# An antibody Fv against a Bacillus Lrp/AsnC regulator

A lone tyrosine marked this site on the Lrp/AsnC family leucine-responsive transcriptional regulator from Bacillus. It sat on a loop beside a helical surface rich in glutamate and aspartate. All structures and binding effects here were model predictions and should not be taken as experimental findings.

Target sequence: MKTDQMDLKILEVLTRDPRISMRELAKKVNLSAPSVAERVRNMESHGIIEGYTTKINYKKLGFTIEAIINITVKNGNYERFKTHIKNYAMVDFCYRISGQSCYMAKIVVRSLEEIEEFIDSISELAHTVTYVVFSEVNTIPKFLETLSE

Starting heavy and light variable domains: VH: EVQLQESGPSLVKPSQTLSLTCSVTGDSSKSLRWSWIRKFPGNKLEYMGYIRRDGSTEYHPSLKSRISITRDTSKNQHYLQLSSVTTEDTATYYCANFPSSYWGEGTLVTVSA VL: DIVLTQSPATLSVTPGDSVSLSCRASQSVDIKLHWYQQKSHESPRLLIKYATVSVSGIPSRFSGSGSGTDFTLSINSVETEDFGMYFCQQSFSFPYTFGGGTKLEIK

Residues were numbered sequentially along each chain, not by an antibody convention. Binder residues are labelled heavy or light.

## The tyrosine loop and its neighbors

The first mutation, light I31V, shortened a CDR-L1 residue that rested against target N87 and Y88. With it, binding was predicted to be better, and this variant became the running best. Valine kept the same partners, so the contacts did not explain the gain.

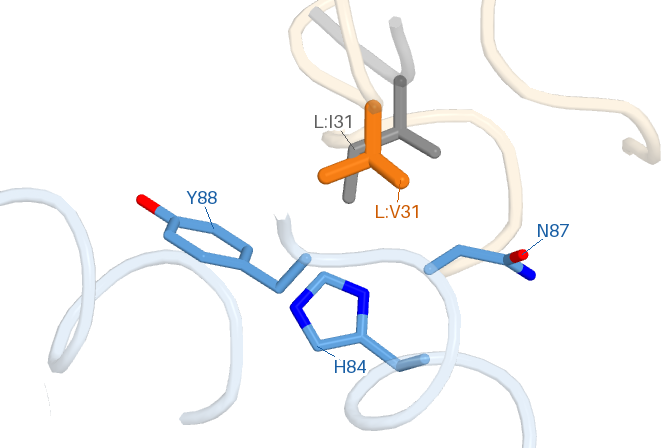
Light I31V is shown near target H84, N87 and Y88, with the old side chain gray, the new one orange and target residues blue. Each close-up shows one of several predicted models, with close polar atoms joined by dashes; the text follows the consensus of the predictions, so the two can differ.

Heavy R52E reversed a CDR-H2 charge paired with target E113. Alongside it, light D30L replaced an aspartate that lay against target Y88 and A89 and hydrogen-bonded to the A89 backbone. This variant was predicted to bind far worse and was dropped. It found no reliable placement. Charge repulsion and a missing hydrogen bond were both plausible causes.

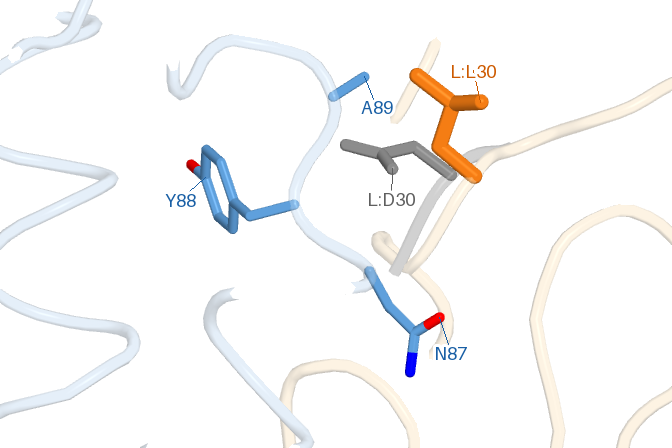
Light D30L is shown near target N87, Y88 and A89, with the variant laid onto the earlier design's pose.

Light V53G removed a CDR-L2 side chain nestled against target H84, E124 and L125. After this mutation, the binder was expected to hold more loosely, so valine stayed. Glycine only grazed target R80. Contacts shifted elsewhere too: heavy F98 left target E117, and light K49 lost its hydrogen bond to the target D120 backbone. The valine probably filled a small nonpolar patch and steadied the wider interface.

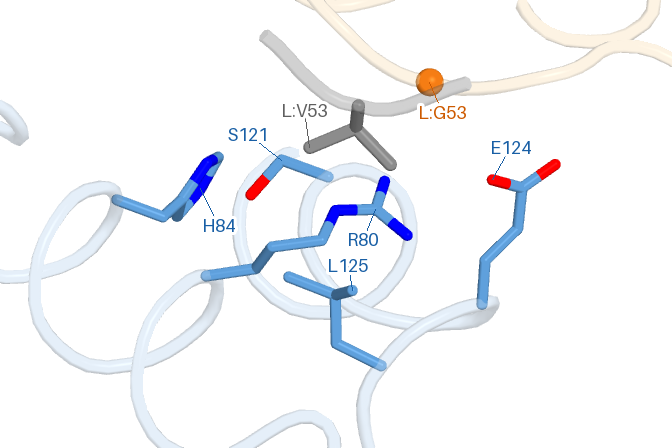
Light V53G is shown near target R80, H84, E124 and L125.

## The acidic helix

Heavy L32N put a polar amide in place of a CDR-H1 leucine leaning on target E116, while light D30L again replaced the aspartate at target Y88 and A89. The variant looked like a worse binder than the running best in the model and was set aside. Its position on the target was uncertain. Reduced nonpolar packing or the missing backbone hydrogen bond could have been responsible.

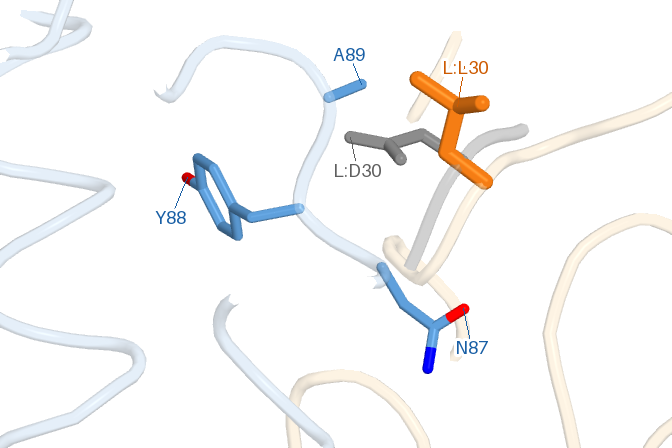
Light D30L is shown beside target N87, Y88 and A89.

Heavy R33S and heavy R53I removed arginines from CDR-H1 and CDR-H2. The former had made a salt bridge with target E113, and the latter had only brushed target E116. With both mutations, predicted binding was far poorer, and the arginines stayed. No dependable pose emerged. Removing positive charge opposite an acidic helix was the likely problem, though neither mutation was tested alone.

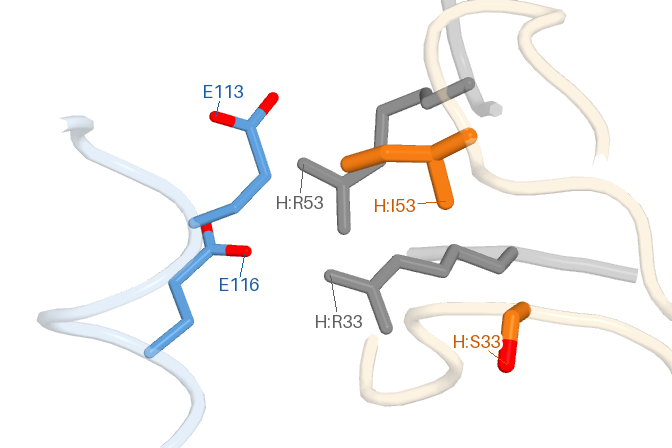
Heavy R33S and heavy R53I are shown near target E113 and E116.

Heavy P99L replaced a CDR-H3 proline resting on target D120. Its partner, light Y50H, shrank a CDR-L2 ring that touched target H84, E117, D120 and S121 and hydrogen-bonded to D120. The prediction was much worse binding, and the pair was rejected. The model could not place it with confidence. Losing proline may have loosened the loop, and histidine may have covered too little surface.

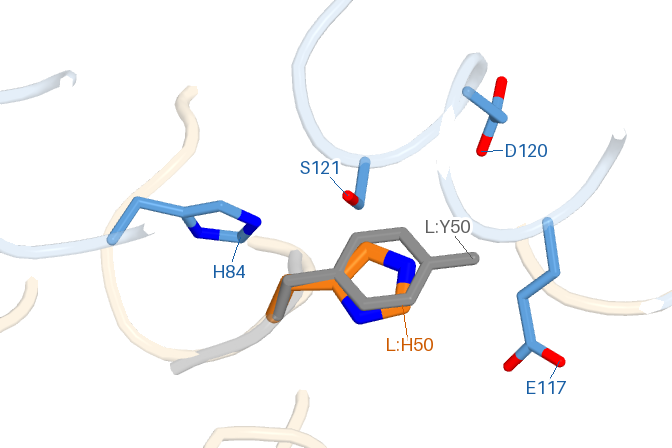
Light Y50H is shown among target H84, E117, D120 and S121.

## The edges of the site

Light V31L enlarged the residue against target N87 and Y88, and light S54D added charge to a CDR-L2 position that skimmed target R80 and E124. After these mutations, modelled binding was weaker, and neither was kept. Yet leucine also reached target H84, and aspartate formed a salt bridge with R80, so the contacts did not account for the loss. Light 31 may have preferred a compact side chain, consistent with valine's advantage over isoleucine.

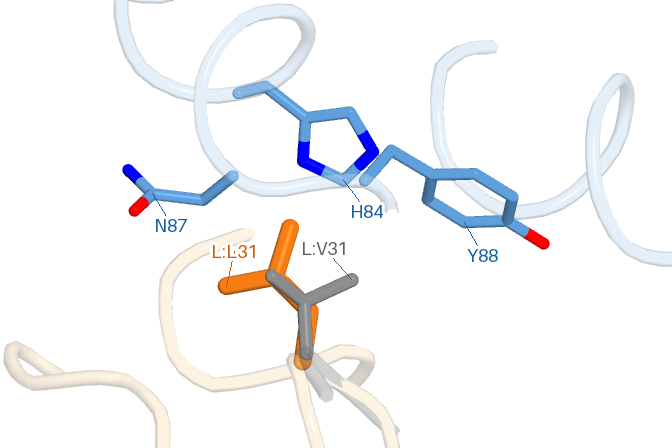
Light V31L is shown near target H84, N87 and Y88.

Heavy R52Y replaced the arginine paired with target E113, and light S56H enlarged a CDR-L2 serine just within reach of target E124. The variant looked worse than the running best in the prediction and was discarded. It had no trustworthy pose. Both variants lacking heavy R52 had fared poorly, suggesting that its salt bridge mattered, although each carried another mutation.

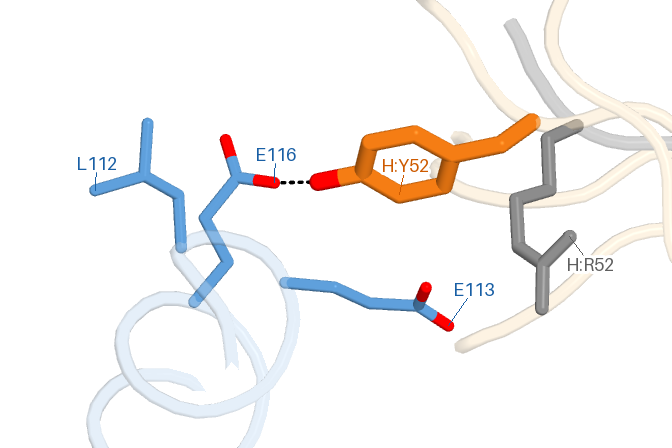
Heavy R52Y is shown near target L112, E113 and E116.

## Across the helical face

Heavy L32F enlarged the leucine on target E116, while light T52I replaced a CDR-L2 threonine that scarcely met target R80 and H84. With these mutations, binding was computed to be better, and the variant became the running best. Phenylalanine spread across target E113, E116 and E117, isoleucine settled against target T83 and H84, and light Y50 gained a hydrogen bond to E117. Broader packing probably helped, since even glutamate offers nonpolar carbons, but the credit could not be divided.

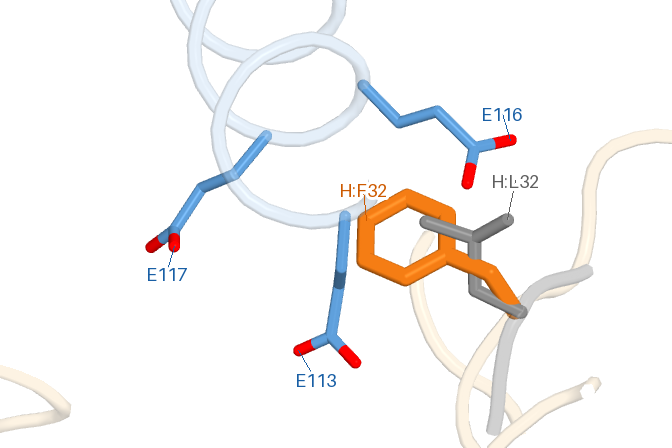
Heavy L32F is shown against target E113, E116 and E117.

Heavy S101K lengthened a CDR-H3 residue with no consistent target contact. Light Y50F removed the hydroxyl from a ring that touched target H84, E117 and S121 and hydrogen-bonded to E117. This variant was predicted to bind better and took over as the running best. Lysine formed a salt bridge with target E124, and phenylalanine added target Y88 to the ring's partners, although heavy R33 lost a salt bridge with E117. The added charge, the aromatic packing or both apparently outweighed the losses.

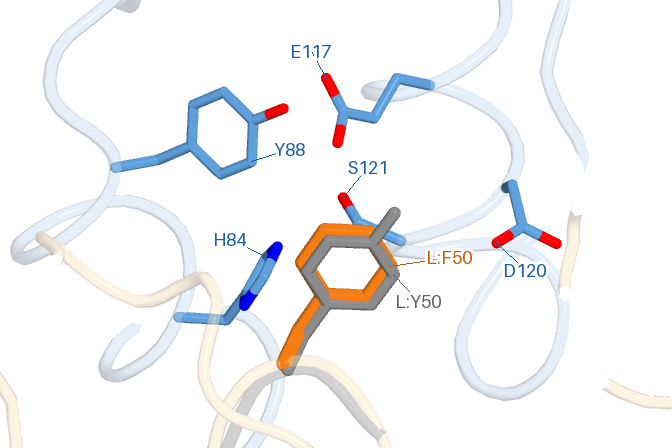
Light Y50F is shown among target H84, Y88, E117, D120 and S121.

## CDR-H3 and CDR-L2

Heavy F98W enlarged the CDR-H3 ring on target E117, and heavy P99R replaced the proline on target D120. After these mutations, the binder was expected to bind more loosely, so neither was retained. Tryptophan touched target E116 and E117, and arginine formed salt bridges with E116 and D120. However, heavy F32 lost E117 and heavy R53 lost its salt bridge with E116. The bulkier residues may have displaced their neighbors, or the loop may have needed proline's rigidity.

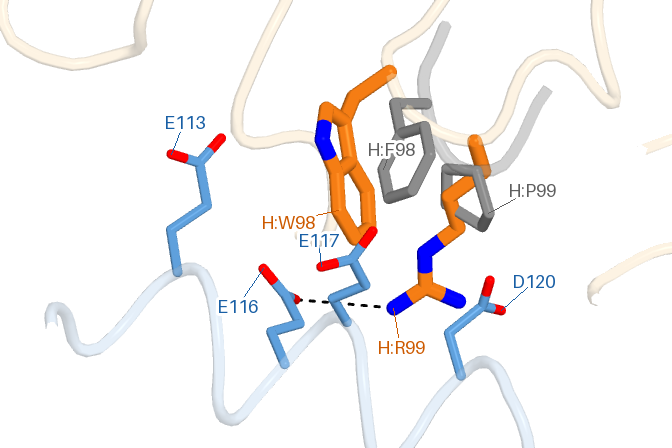
Heavy F98W and heavy P99R are shown near target E113, E116, E117 and D120.

Heavy F98Y added a hydroxyl to the ring on target E117, and light S54L replaced a serine that grazed target E124. In the model, this variant looked like a better binder than the running best and replaced it. Tyrosine traded the E117 packing for a hydrogen bond to target D120, while leucine remained peripheral. That bond was the more visible explanation, though a contribution from leucine could not be excluded.

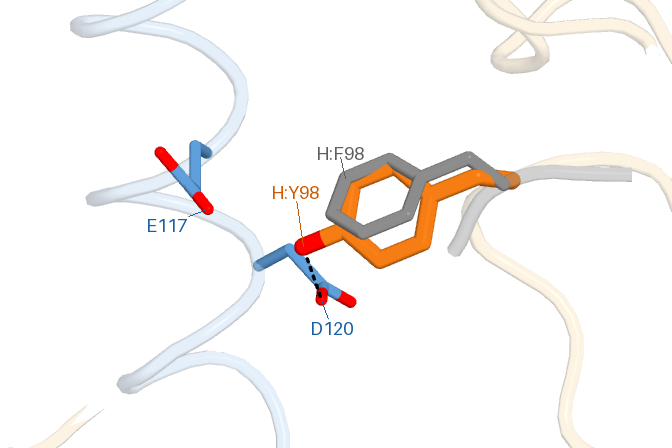
Heavy F98Y is shown near target E117 and D120.

Light F50H changed the ring lying among target H84, Y88, E117 and S121. With this mutation, predicted binding was poorer, and phenylalanine stayed. Histidine held on to only H84 and S121. The smaller, more polar ring apparently could not span the gap between the loop and the acidic helix.

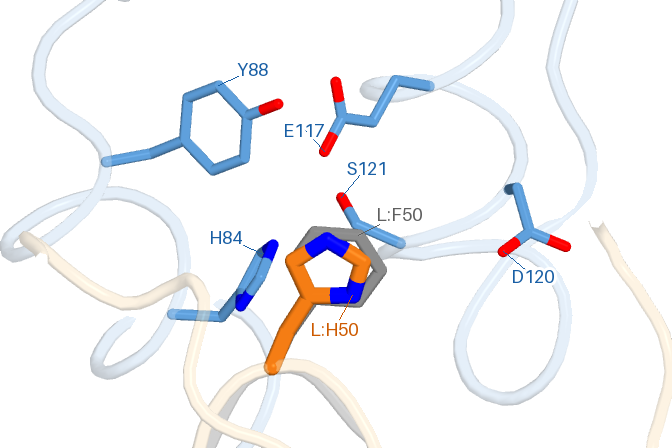
Light F50H is shown among target H84, Y88, E117, D120 and S121.

Heavy Y98L removed the hydrogen bond donor to target D120, while light F50H again replaced the ring among target H84, Y88, E117 and S121. This variant was predicted to bind worse and was not kept. Leucine made no lasting contact, and histidine again missed Y88 and E117. Because light F50H had been unfavorable alone, the cost of heavy Y98L remained unclear.

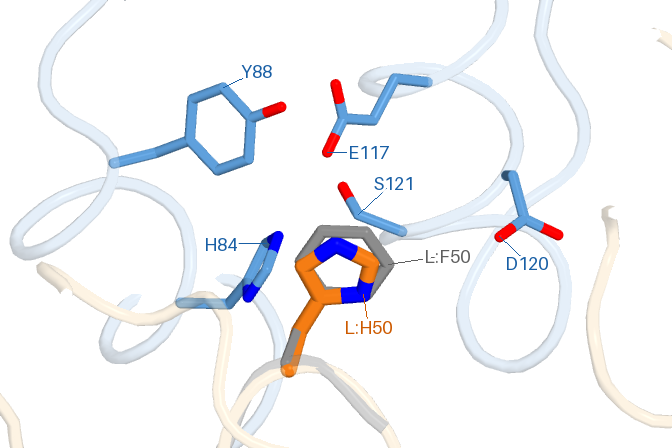
Light F50H, from the variant also carrying heavy Y98L, is shown near target H84, Y88, E117, D120 and S121.

## The interface as a whole

The overall best carried heavy L32F, F98Y and S101K with light I31V, Y50F, T52I and S54L. It was predicted to bind far better than the start, with moderate confidence in the modelled interface.

Its sequences: VH: EVQLQESGPSLVKPSQTLSLTCSVTGDSSKSFRWSWIRKFPGNKLEYMGYIRRDGSTEYHPSLKSRISITRDTSKNQHYLQLSSVTTEDTATYYCANYPSKYWGEGTLVTVSA VL: DIVLTQSPATLSVTPGDSVSLSCRASQSVDVKLHWYQQKSHESPRLLIKFAIVLVSGIPSRFSGSGSGTDFTLSINSVETEDFGMYFCQQSFSFPYTFGGGTKLEIK

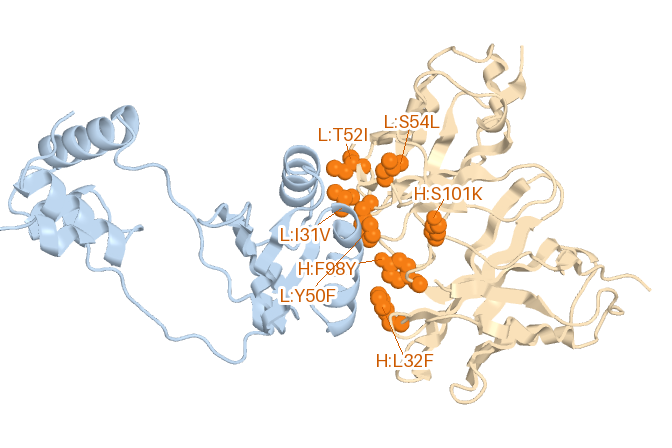
The whole final complex is shown with the target pale blue, the binder pale orange and side chains that differ from the start as orange spheres.

Along the acidic helix, the predictions favored positive charge: heavy R52 at target E113, heavy R53 at E116, light K32 at E117, and light K49 at D120 and E124. Heavy R33 and K101 also belonged to the favored design, although neither appeared among its final contacts. Heavy F32 supplied a broad ring over the target glutamates, and heavy Y98 a hydrogen bond to target D120, beside heavy P99.

In the light chain, the predictions favored compact V31 against target N87 and Y88, aromatic F50 between target H84 and the acidic helix, and branched nonpolar I52 and V53 near target H84 and L125 respectively. Light D30 offered a hydrogen bond to the target A89 backbone.

The clearest things to avoid were glycine at light 53 and histidine at light 50. Paired mutations also argued, less directly, against removing the heavy arginines, heavy P99 or light D30. New salt bridges alone did not guarantee better predicted binding.